The binder covers a largely helical surface on a flavodoxin family protein from Lactobacillaceae. Leucines, valines, a tryptophan and a tyrosine give this patch a greasy character, with arginines and other polar side chains alongside them.

The target sequence: MKTLVVIGHPDVATSSTQGFFKHAAKQEAGVTWYPLVAPFDRGAERALLWAADRIIFEFPLYWYSVPAVMKAWLDEVFDDDLLGTAGDRLAGKELGLVVNTGRALKDFAPGQGQSFTLAELLRPLQALANETKMTYLTPLVVGQFAYLTERERQELLVNYRQYLTAPRPGHLADQAAWLASRLRKLAEQHPDRAPGYLGLAAVLEDNTDQLSDLRLNLDLLGDD

The starting design, a 64-residue minibinder with three helices: MKNAELKEGFTKEQLKQFIIDIGFEVFGFPPGMPIEEVMKRIRESKRFKEFREQLILVIDLIES

A model of the two together, with the target as the first chain:
């Protein structure tokens, strides 16, 4: 799977949040980290978009929206040349969002001081996914990165890795498949311990078949 | 081919390194975290419930 991360930040080098994500993304095979810089290279950026299976827009929330550089890029690059005459050249790809804010995430909960949820504020990007026939992934949101504890940063690192690389982030069967892939990675890195990692990966893969059947039945019934 | 394979094929030192590697690669724990802290954080984690339950069996073997 190829994942393209498009970063909309006016000055990535000064962002500790983007520095954390960049370091995490650079450790993952099949992930392209692409910070937006004007003037845009439309040809190269279209080629990256067409090659990706998963496209992620990563940005700080500025005035309840994307930063100006990302809006300008969307206005310039998301045209008929990218989308094709039928508007379907991105169809079937996944669109994910990684959004950070200086506010506490609880401030965006229903009935809180921000008056709107993050899901409501991000609706224009969900509309973009719908119009381009992409599958919209649940956004990964980060509040107050500078105040995260070491334990919270580690949890974020795992969440971000899964968001970039897991087949269906947040699905129980996809978690088992992701875990098995990480164990197979450890087996490649540590040949002297490989039989243990491969054995445990095989156990998780067997359970994935059972978990996938259960999850599919719950999805068909409309349960969470 | 589950915990029995892990038990019979490994020393306690090898099992400790197995837990450390998983802590880093799966749970995102930093390199160099002491094994006792890695084991504690895995027991306290709410992530990967079924996988974590299998790791706890390995941790119990280490501590026995």
């Amino acid at each position: 799977m190829k994942t393209l991360v498009v970063i909309g930040h006016p000055d990535v080098a000064t962002s500790s949040t983007q520095g954390f994500f960049k370091h995490a993304a650079k450790q993952e095979a099949g992930v392209t980290w692409y910070p937006l810089v004007a003037p845009f290279d439309r040809g190269a950026e279209r080629a990256l978009l067409w090659a990706a299976d998963r496209i992620i827009f990563e940005f700080p929330l500025y005035w309840y929206s994307v930063p100006a550089v990302m809006k300008a890029w969307l206005d310039e690059v998301f045209d008929d040349d990218l989308l094709g005459t039928a508007g379907d050249r991105l169809a079937g790809k996944e669109l994910g969002l990684v959004v950070n804010t200086g506010r506490a995430l609880k401030d965006f909960a229903p009935g809180q001081g921000q008056s709107f949820t993050l899901a409501e504020l991000l609706r224009p990007l969900q509309a973009l996914a719908n119009e381009t026939k992409m599958t919209y992934l649940t956004p990964l949101v980060v509040g107050q990165f500078a105040y995260l504890t070491e334990r919270e940063r580690q949890e974020l690192l795992v969440n971000y890795r899964q968001y970039l690389t897991a087949p269906r982030p947040g699905h129980l069967a996809d978690q088992a498949a992701w875990l098995a892939s990480r164990l197979r990675k450890l087996a490649e890195q540590h040949p002297d311990r490989a039989p243990g990692y491969l054995g445990l990966a095989a156990v998780l893969e067997d359970n994935t078949d059972q978990l996938s059947d259960l999850r599919l039945n719950l999805d068909l019934l409309g349960d969470d | 081919m589950k915990n029995a394979e892990l038990k019979e094929g490994f020393t306690k030192e090898q099992l400790k390194q197995f837990i450390i590697d998983i802590g880093f690669e799966v749970f995102g724990f930093p390199p160099g975290m002491p094994i006792e802290e890695v084991m504690k954080r895995i027991r306290e984690s709410k992530r990967f419930k079924e996988f974590r339950e299998q790791l706890i069996l390995v941790i119990d073997l280490i501590e026995s």

The structures and every verdict on binding are computed, not measured. Each round makes one replacement in the parent sequence, meaning the best binder so far.

Round 1 changes Val26 to Ile in the binder's first helix, where valine rests against target Leu179 and Arg182. For this replacement, the model expects binding to rise. Isoleucine keeps both contacts and also reaches target Leu183, so its extra carbon probably fills spare hydrophobic space. Ile26 joins the parent sequence.

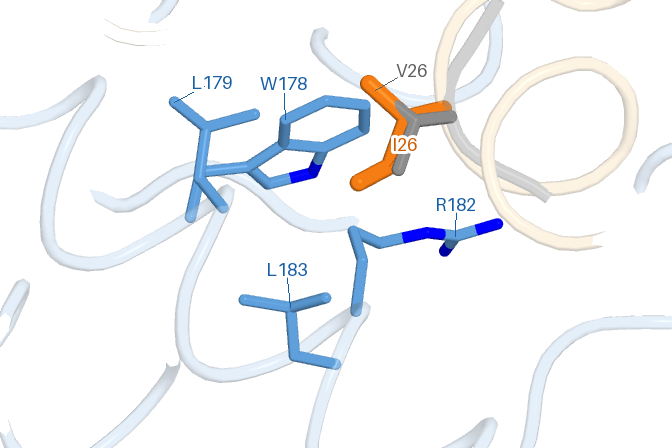
Val26 to Ile, with the old side chain in gray, the new one in orange, and target Leu179, Arg182 and Leu183 in blue. Dashes in these pictures mark polar contacts in a single prediction; only those that persist from model to model count as bonds in the text.

Round 2 changes Phe48 to Arg in a binder loop, where the ring lies against target Val158, Gln175, Trp178 and Leu179. Honestly, the mutant looks like a large step backward in the prediction. No reliable bound arrangement emerges, plausibly because a charged group suits this greasy spot poorly. Phe48 stays.

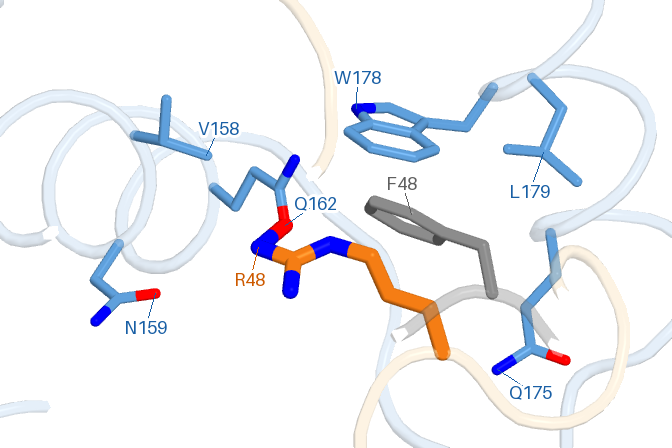
Phe48 to Arg, with target Val158, Gln175, Trp178 and Leu179.

Round 3 changes Phe24 to Glu in the first helix, at a residue that makes a backbone hydrogen bond with target Arg161. The predicted effect on binding is favorable. That bond persists, and binder Arg41 gains contact with target Arg151, though neither clearly explains the improvement. Glu24 is carried forward.

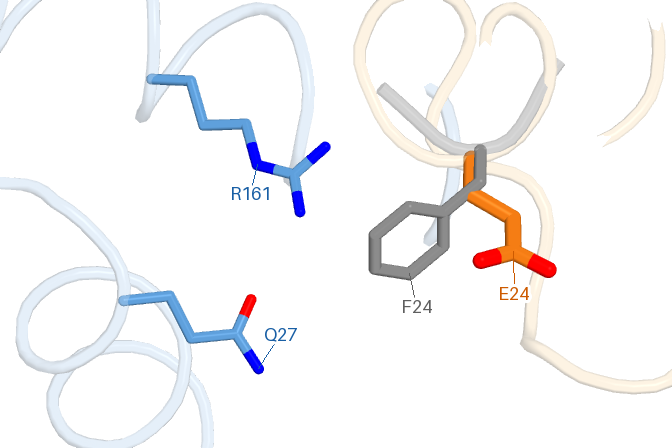
Phe24 to Glu, with target Gln27 and Arg161.

Round 4 changes Arg47 to Tyr. This loop arginine touches target Val158, hydrogen bonds to Asn159, and holds Glu155 through both a salt bridge and a bond to its backbone. The model expects binding to fall sharply. It cannot place the variant with confidence, perhaps because a neutral ring cannot reproduce that polar network. Arg47 stays.

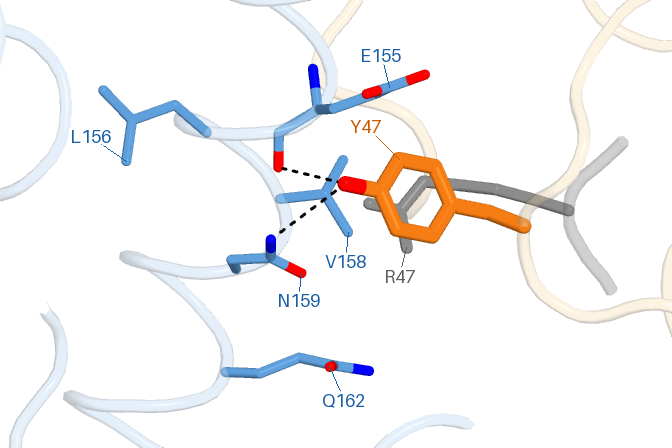
Arg47 to Tyr, with target Glu155, Val158 and Asn159.

Round 5 changes Lys2 to Met, at a loop position with no lasting hold on the target. The mutant looks like a wash in the model. Methionine grazes target Asn217 and the binder shifts, separating its Ile22 from target Tyr197 and its Phe48 from Gln162. These small changes may offset one another, and the parent sequence stands.

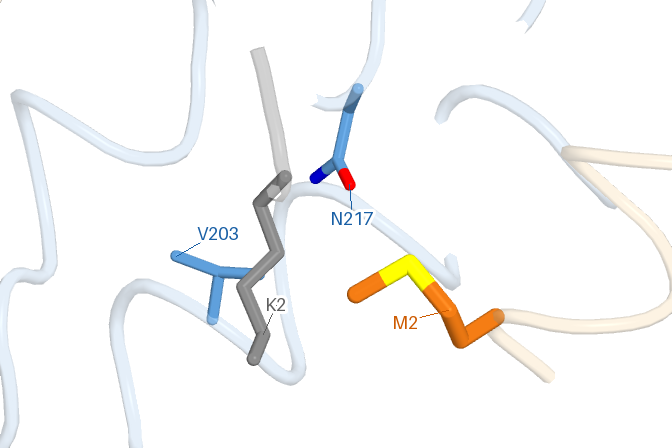
Lys2 to Met, with the old binder overlaid on the new pose beside target Val203 and Asn217.

Round 6 changes Glu25 to Asp in the first helix. The glutamate lies along target Arg182, Lys185 and Leu186, forming salt bridges with the arginine and lysine. The computed effect is unfavorable. Aspartate keeps the bridges but no longer nestles against those basic side chains, suggesting that length matters as well as charge. Glu25 remains.

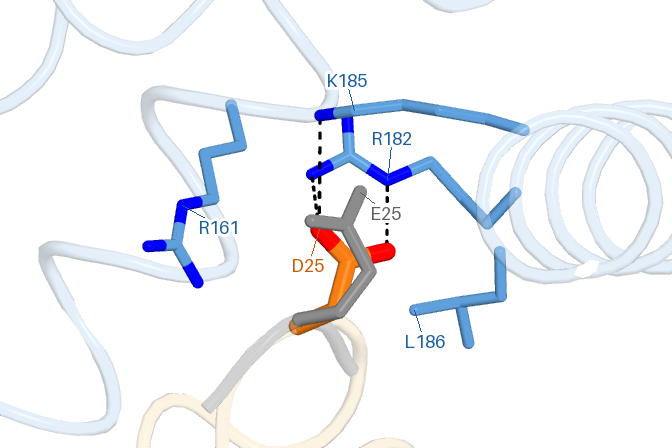
Glu25 to Asp, with target Arg161, Arg182, Lys185 and Leu186.

Round 7 changes Ile22 to Met, where the first helix presses on target Leu183 and Tyr197. Here the model expects binding to drop steeply. There is no dependable pose to inspect, but flexible methionine may fit this spot less well than compact, branched isoleucine. Ile22 is retained.

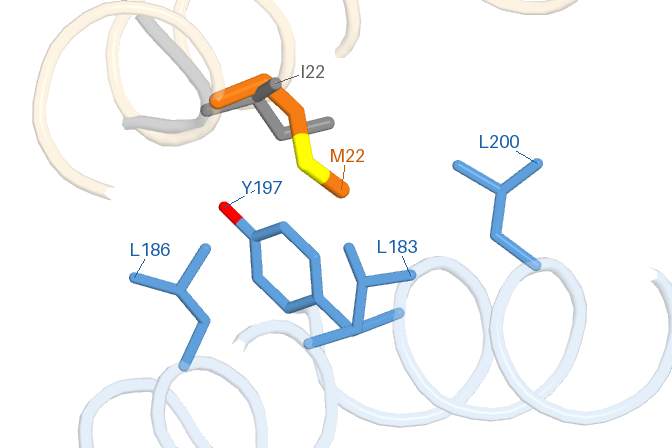
Ile22 to Met, with the variant overlaid on the earlier pose beside target Leu183, Leu186, Tyr197 and Leu200.

Round 8 changes Leu6 to Phe, in a binder loop that meets target Gly196 and Leu200. The mutant looks like an improvement in predicted binding. Phenylalanine contacts only Leu200, while binder Asp21 gains a hydrogen bond to target His190. The larger side chain may help indirectly by adjusting how the binder sits. Phe6 enters the parent sequence.

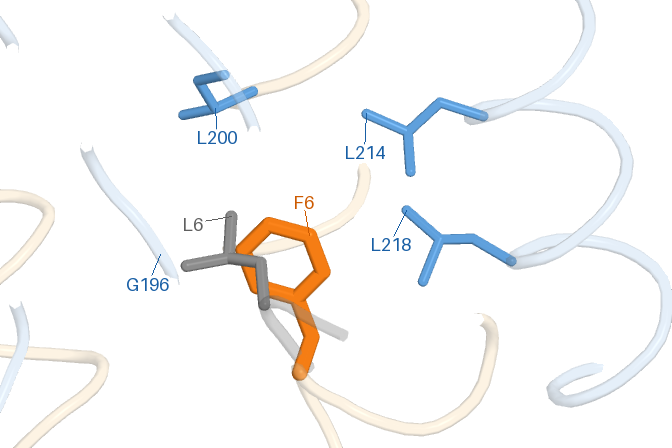
Leu6 to Phe, with the old binder overlaid on the new pose beside target Gly196 and Leu200.

Round 9 changes Arg47 to Pro, at the loop position that engages target Glu155, Val158 and Asn159. The prediction is strongly unfavorable. Proline makes no consistent contact, and the binder also loses backbone hydrogen bonds with target Arg161 and Gln154, plus the salt bridge from its Glu37 to target Arg151. Proline's constrained backbone may spread the disruption beyond the loop, and the replacement is dropped.

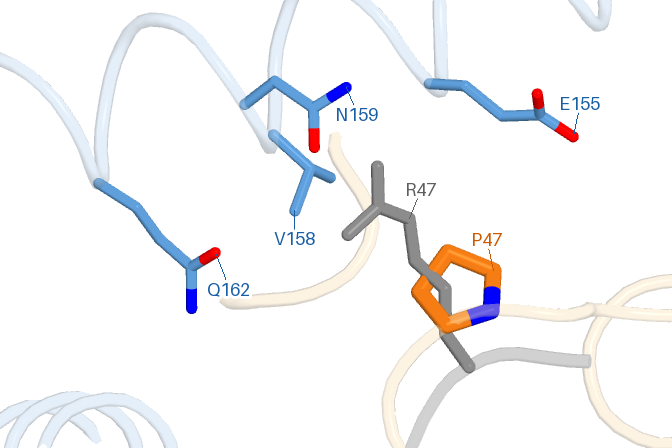
Arg47 to Pro, with target Glu155, Val158 and Asn159.

Round 10 changes Lys7 to Val, at a loop residue with no regular partner on the target. The model expects binding to rise. Valine only brushes target Gly196, but binder Phe6 now reaches target Gly199, and binder Phe51 reaches Leu200. The benefit may come from better seating of those rings. Val7 is kept.

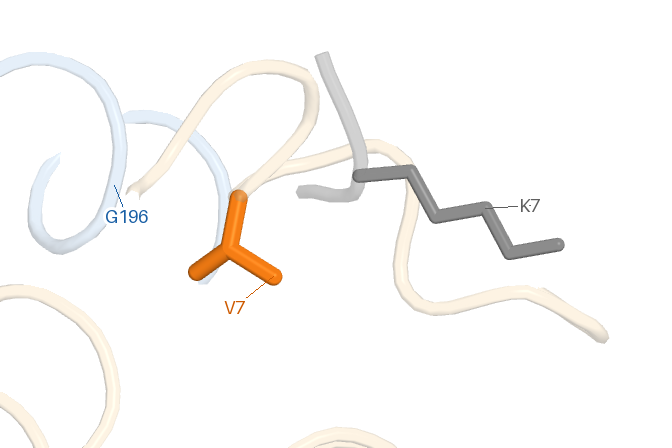
Lys7 to Val, with the old binder overlaid on the new pose beside target Gly196.

Round 11 changes Glu50 to Leu in the third helix, where glutamate just skims target Asn207. Honestly, the modelled mutant looks like a wash. Leucine settles against target Leu211, a contact that may be too peripheral to matter. The parent sequence keeps Glu50.

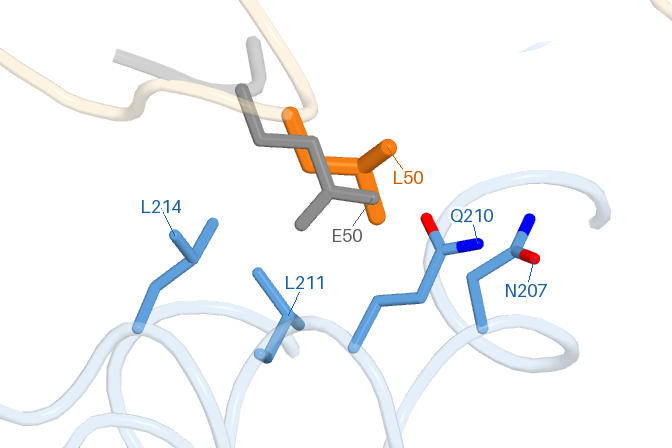
Glu50 to Leu, with target Asn207 and Leu211.

Round 12 changes Phe48 to Leu, at the loop site bordered by target Val158, Gln175, Trp178 and Leu179. The computed effect is very unfavorable. Leucine loses Trp178 while keeping the other neighbors, and the binder's polar links to target Arg161 and Arg151 weaken, with Glu24 and Glu37 letting go. Greasiness alone seems insufficient without the ring's size and flat face. Phe48 stays.

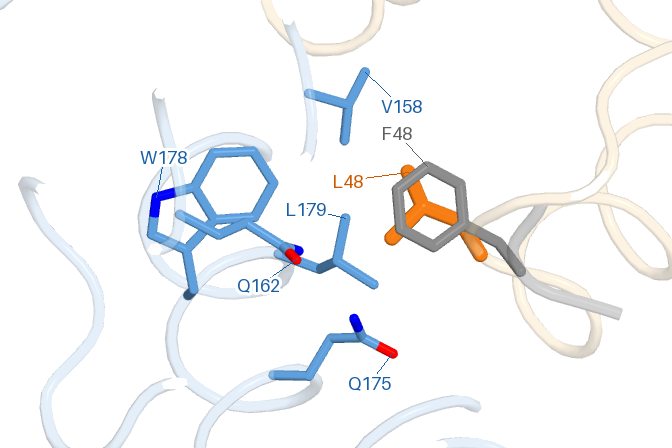
Phe48 to Leu, with target Val158, Gln175, Trp178 and Leu179.

Round 13 changes Phe10 to Met, where a binder loop leans on target Arg193 and Gly196. The model expects binding to hold. Methionine keeps Arg193 but gives up Gly196, and binder Gln14 slips off Arg193. Those lost contacts appear to contribute little, and the parent sequence is unchanged.

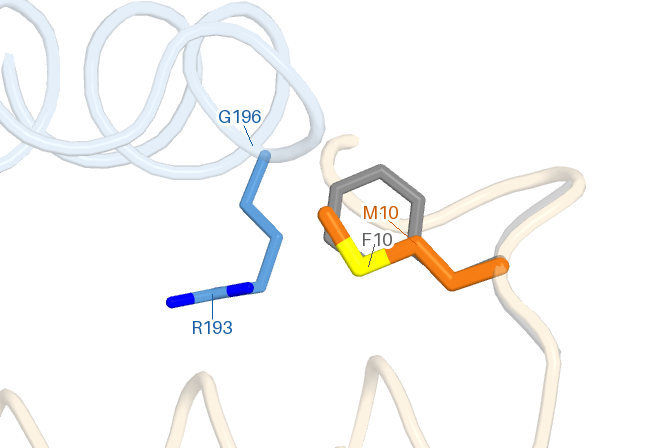
Phe10 to Met, with target Arg193 and Gly196.

Round 14 changes Glu50 to Ser, at the third helix's glancing contact with target Asn207. In the prediction, this mutant looks no better or worse. Serine touches the same residue just as lightly, suggesting that neither length nor charge counts for much here. Glu50 remains.

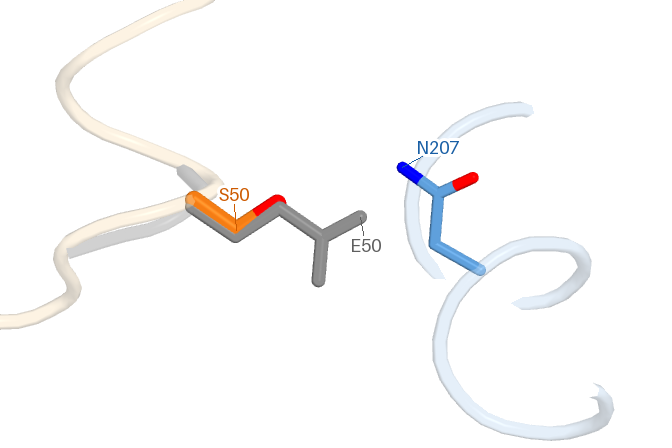
Glu50 to Ser, with target Asn207.

Round 15 changes Arg47 to His, where the loop arginine pairs with target Glu155 and contacts Val158 and Asn159. The predicted effect is heavily unfavorable. Histidine still touches these residues but loses the salt bridge and backbone bond to Glu155, and binder Glu37 parts from target Arg151. A short, mostly neutral ring is probably a poor stand-in for arginine, which stays.

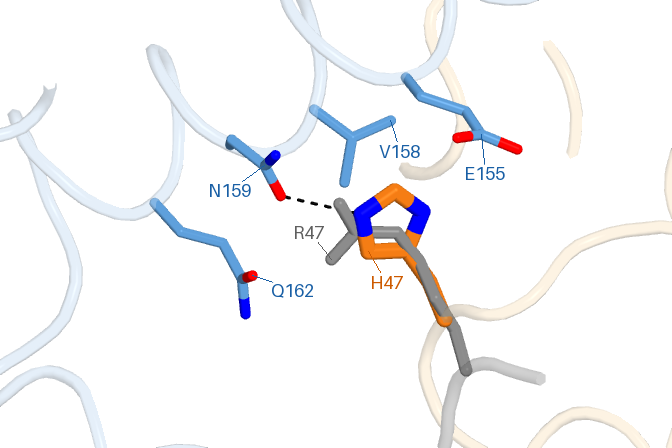
Arg47 to His, with target Glu155, Val158 and Asn159.

Round 16 changes Arg47 to Gln, amid the same network with target Glu155, Val158 and Asn159. The model expects binding to fall, though less than with histidine. Glutamine preserves the local packing and hydrogen bonds but lacks the salt bridge. That points to a role for charge, although binder Glu24 and Glu37 also lose their links to the target. Arg47 is retained.

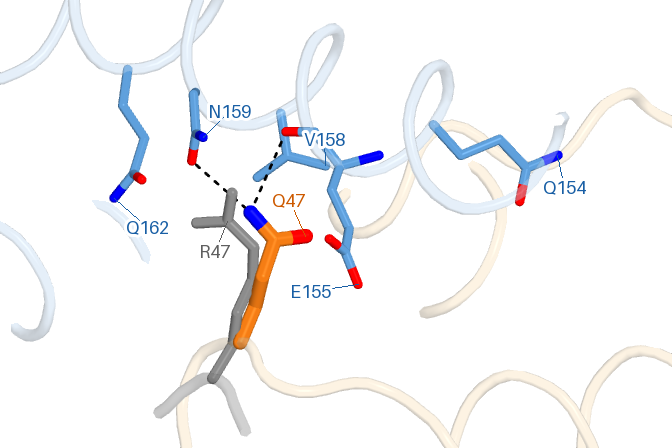
Arg47 to Gln, with target Glu155, Val158 and Asn159.

Round 17 changes Phe6 to Met, where the loop's ring sits on target Gly199 and Leu200. The mutant looks about even in predicted binding. Methionine keeps both and adds packing and a backbone hydrogen bond with target Gly196, while binder Asp21 loses packing against target His190. A long hydrophobic side chain apparently serves as well as a ring, and Phe6 stays.

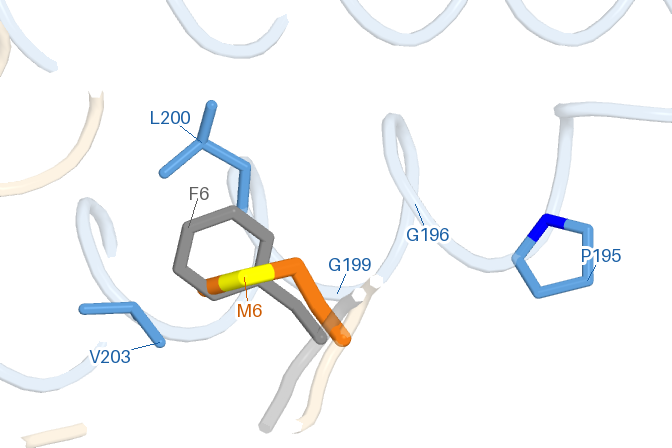
Phe6 to Met, with target Gly196, Gly199 and Leu200.

The best design in the series combines Leu6 to Phe, Lys7 to Val, Phe24 to Glu and Val26 to Ile. It ranks far above the start in predicted binding, and its interface is modelled with confidence.

Its sequence: MKNAEFVEGFTKEQLKQFIIDIGEEIFGFPPGMPIEEVMKRIRESKRFKEFREQLILVIDLIES

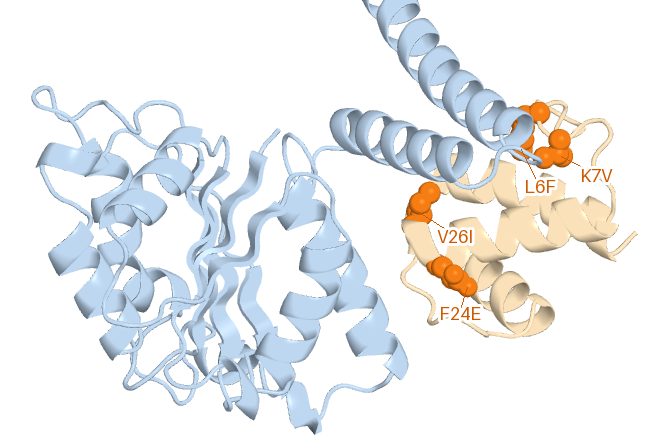
The whole complex, with the target in pale blue, the binder in pale orange, and side chains that differ from the start as orange spheres.

Against this target, the predictions favor closely fitted hydrophobic residues flanked by long charged ones. On the binder's first helix, that means isoleucines at 22 and 26 against target Leu179, Leu183 and Tyr197, and glutamate at 25 along target Arg182 and Lys185. In the loop after the second helix, it means arginine at 47 for target Glu155 and phenylalanine at 48 for target Trp178. Binder Phe18, Asp21 and Phe51 also line the interface, though no round tests them.

Around these positions, the model prefers phenylalanine or methionine at 6, valine over lysine at 7, and glutamate over phenylalanine at 24, while it is indifferent to the replacements tried at 2, 10 and 50. The predictions argue against shortening Glu25, taking the charge from Arg47 or the ring from Phe48, and treating methionine as interchangeable with Ile22.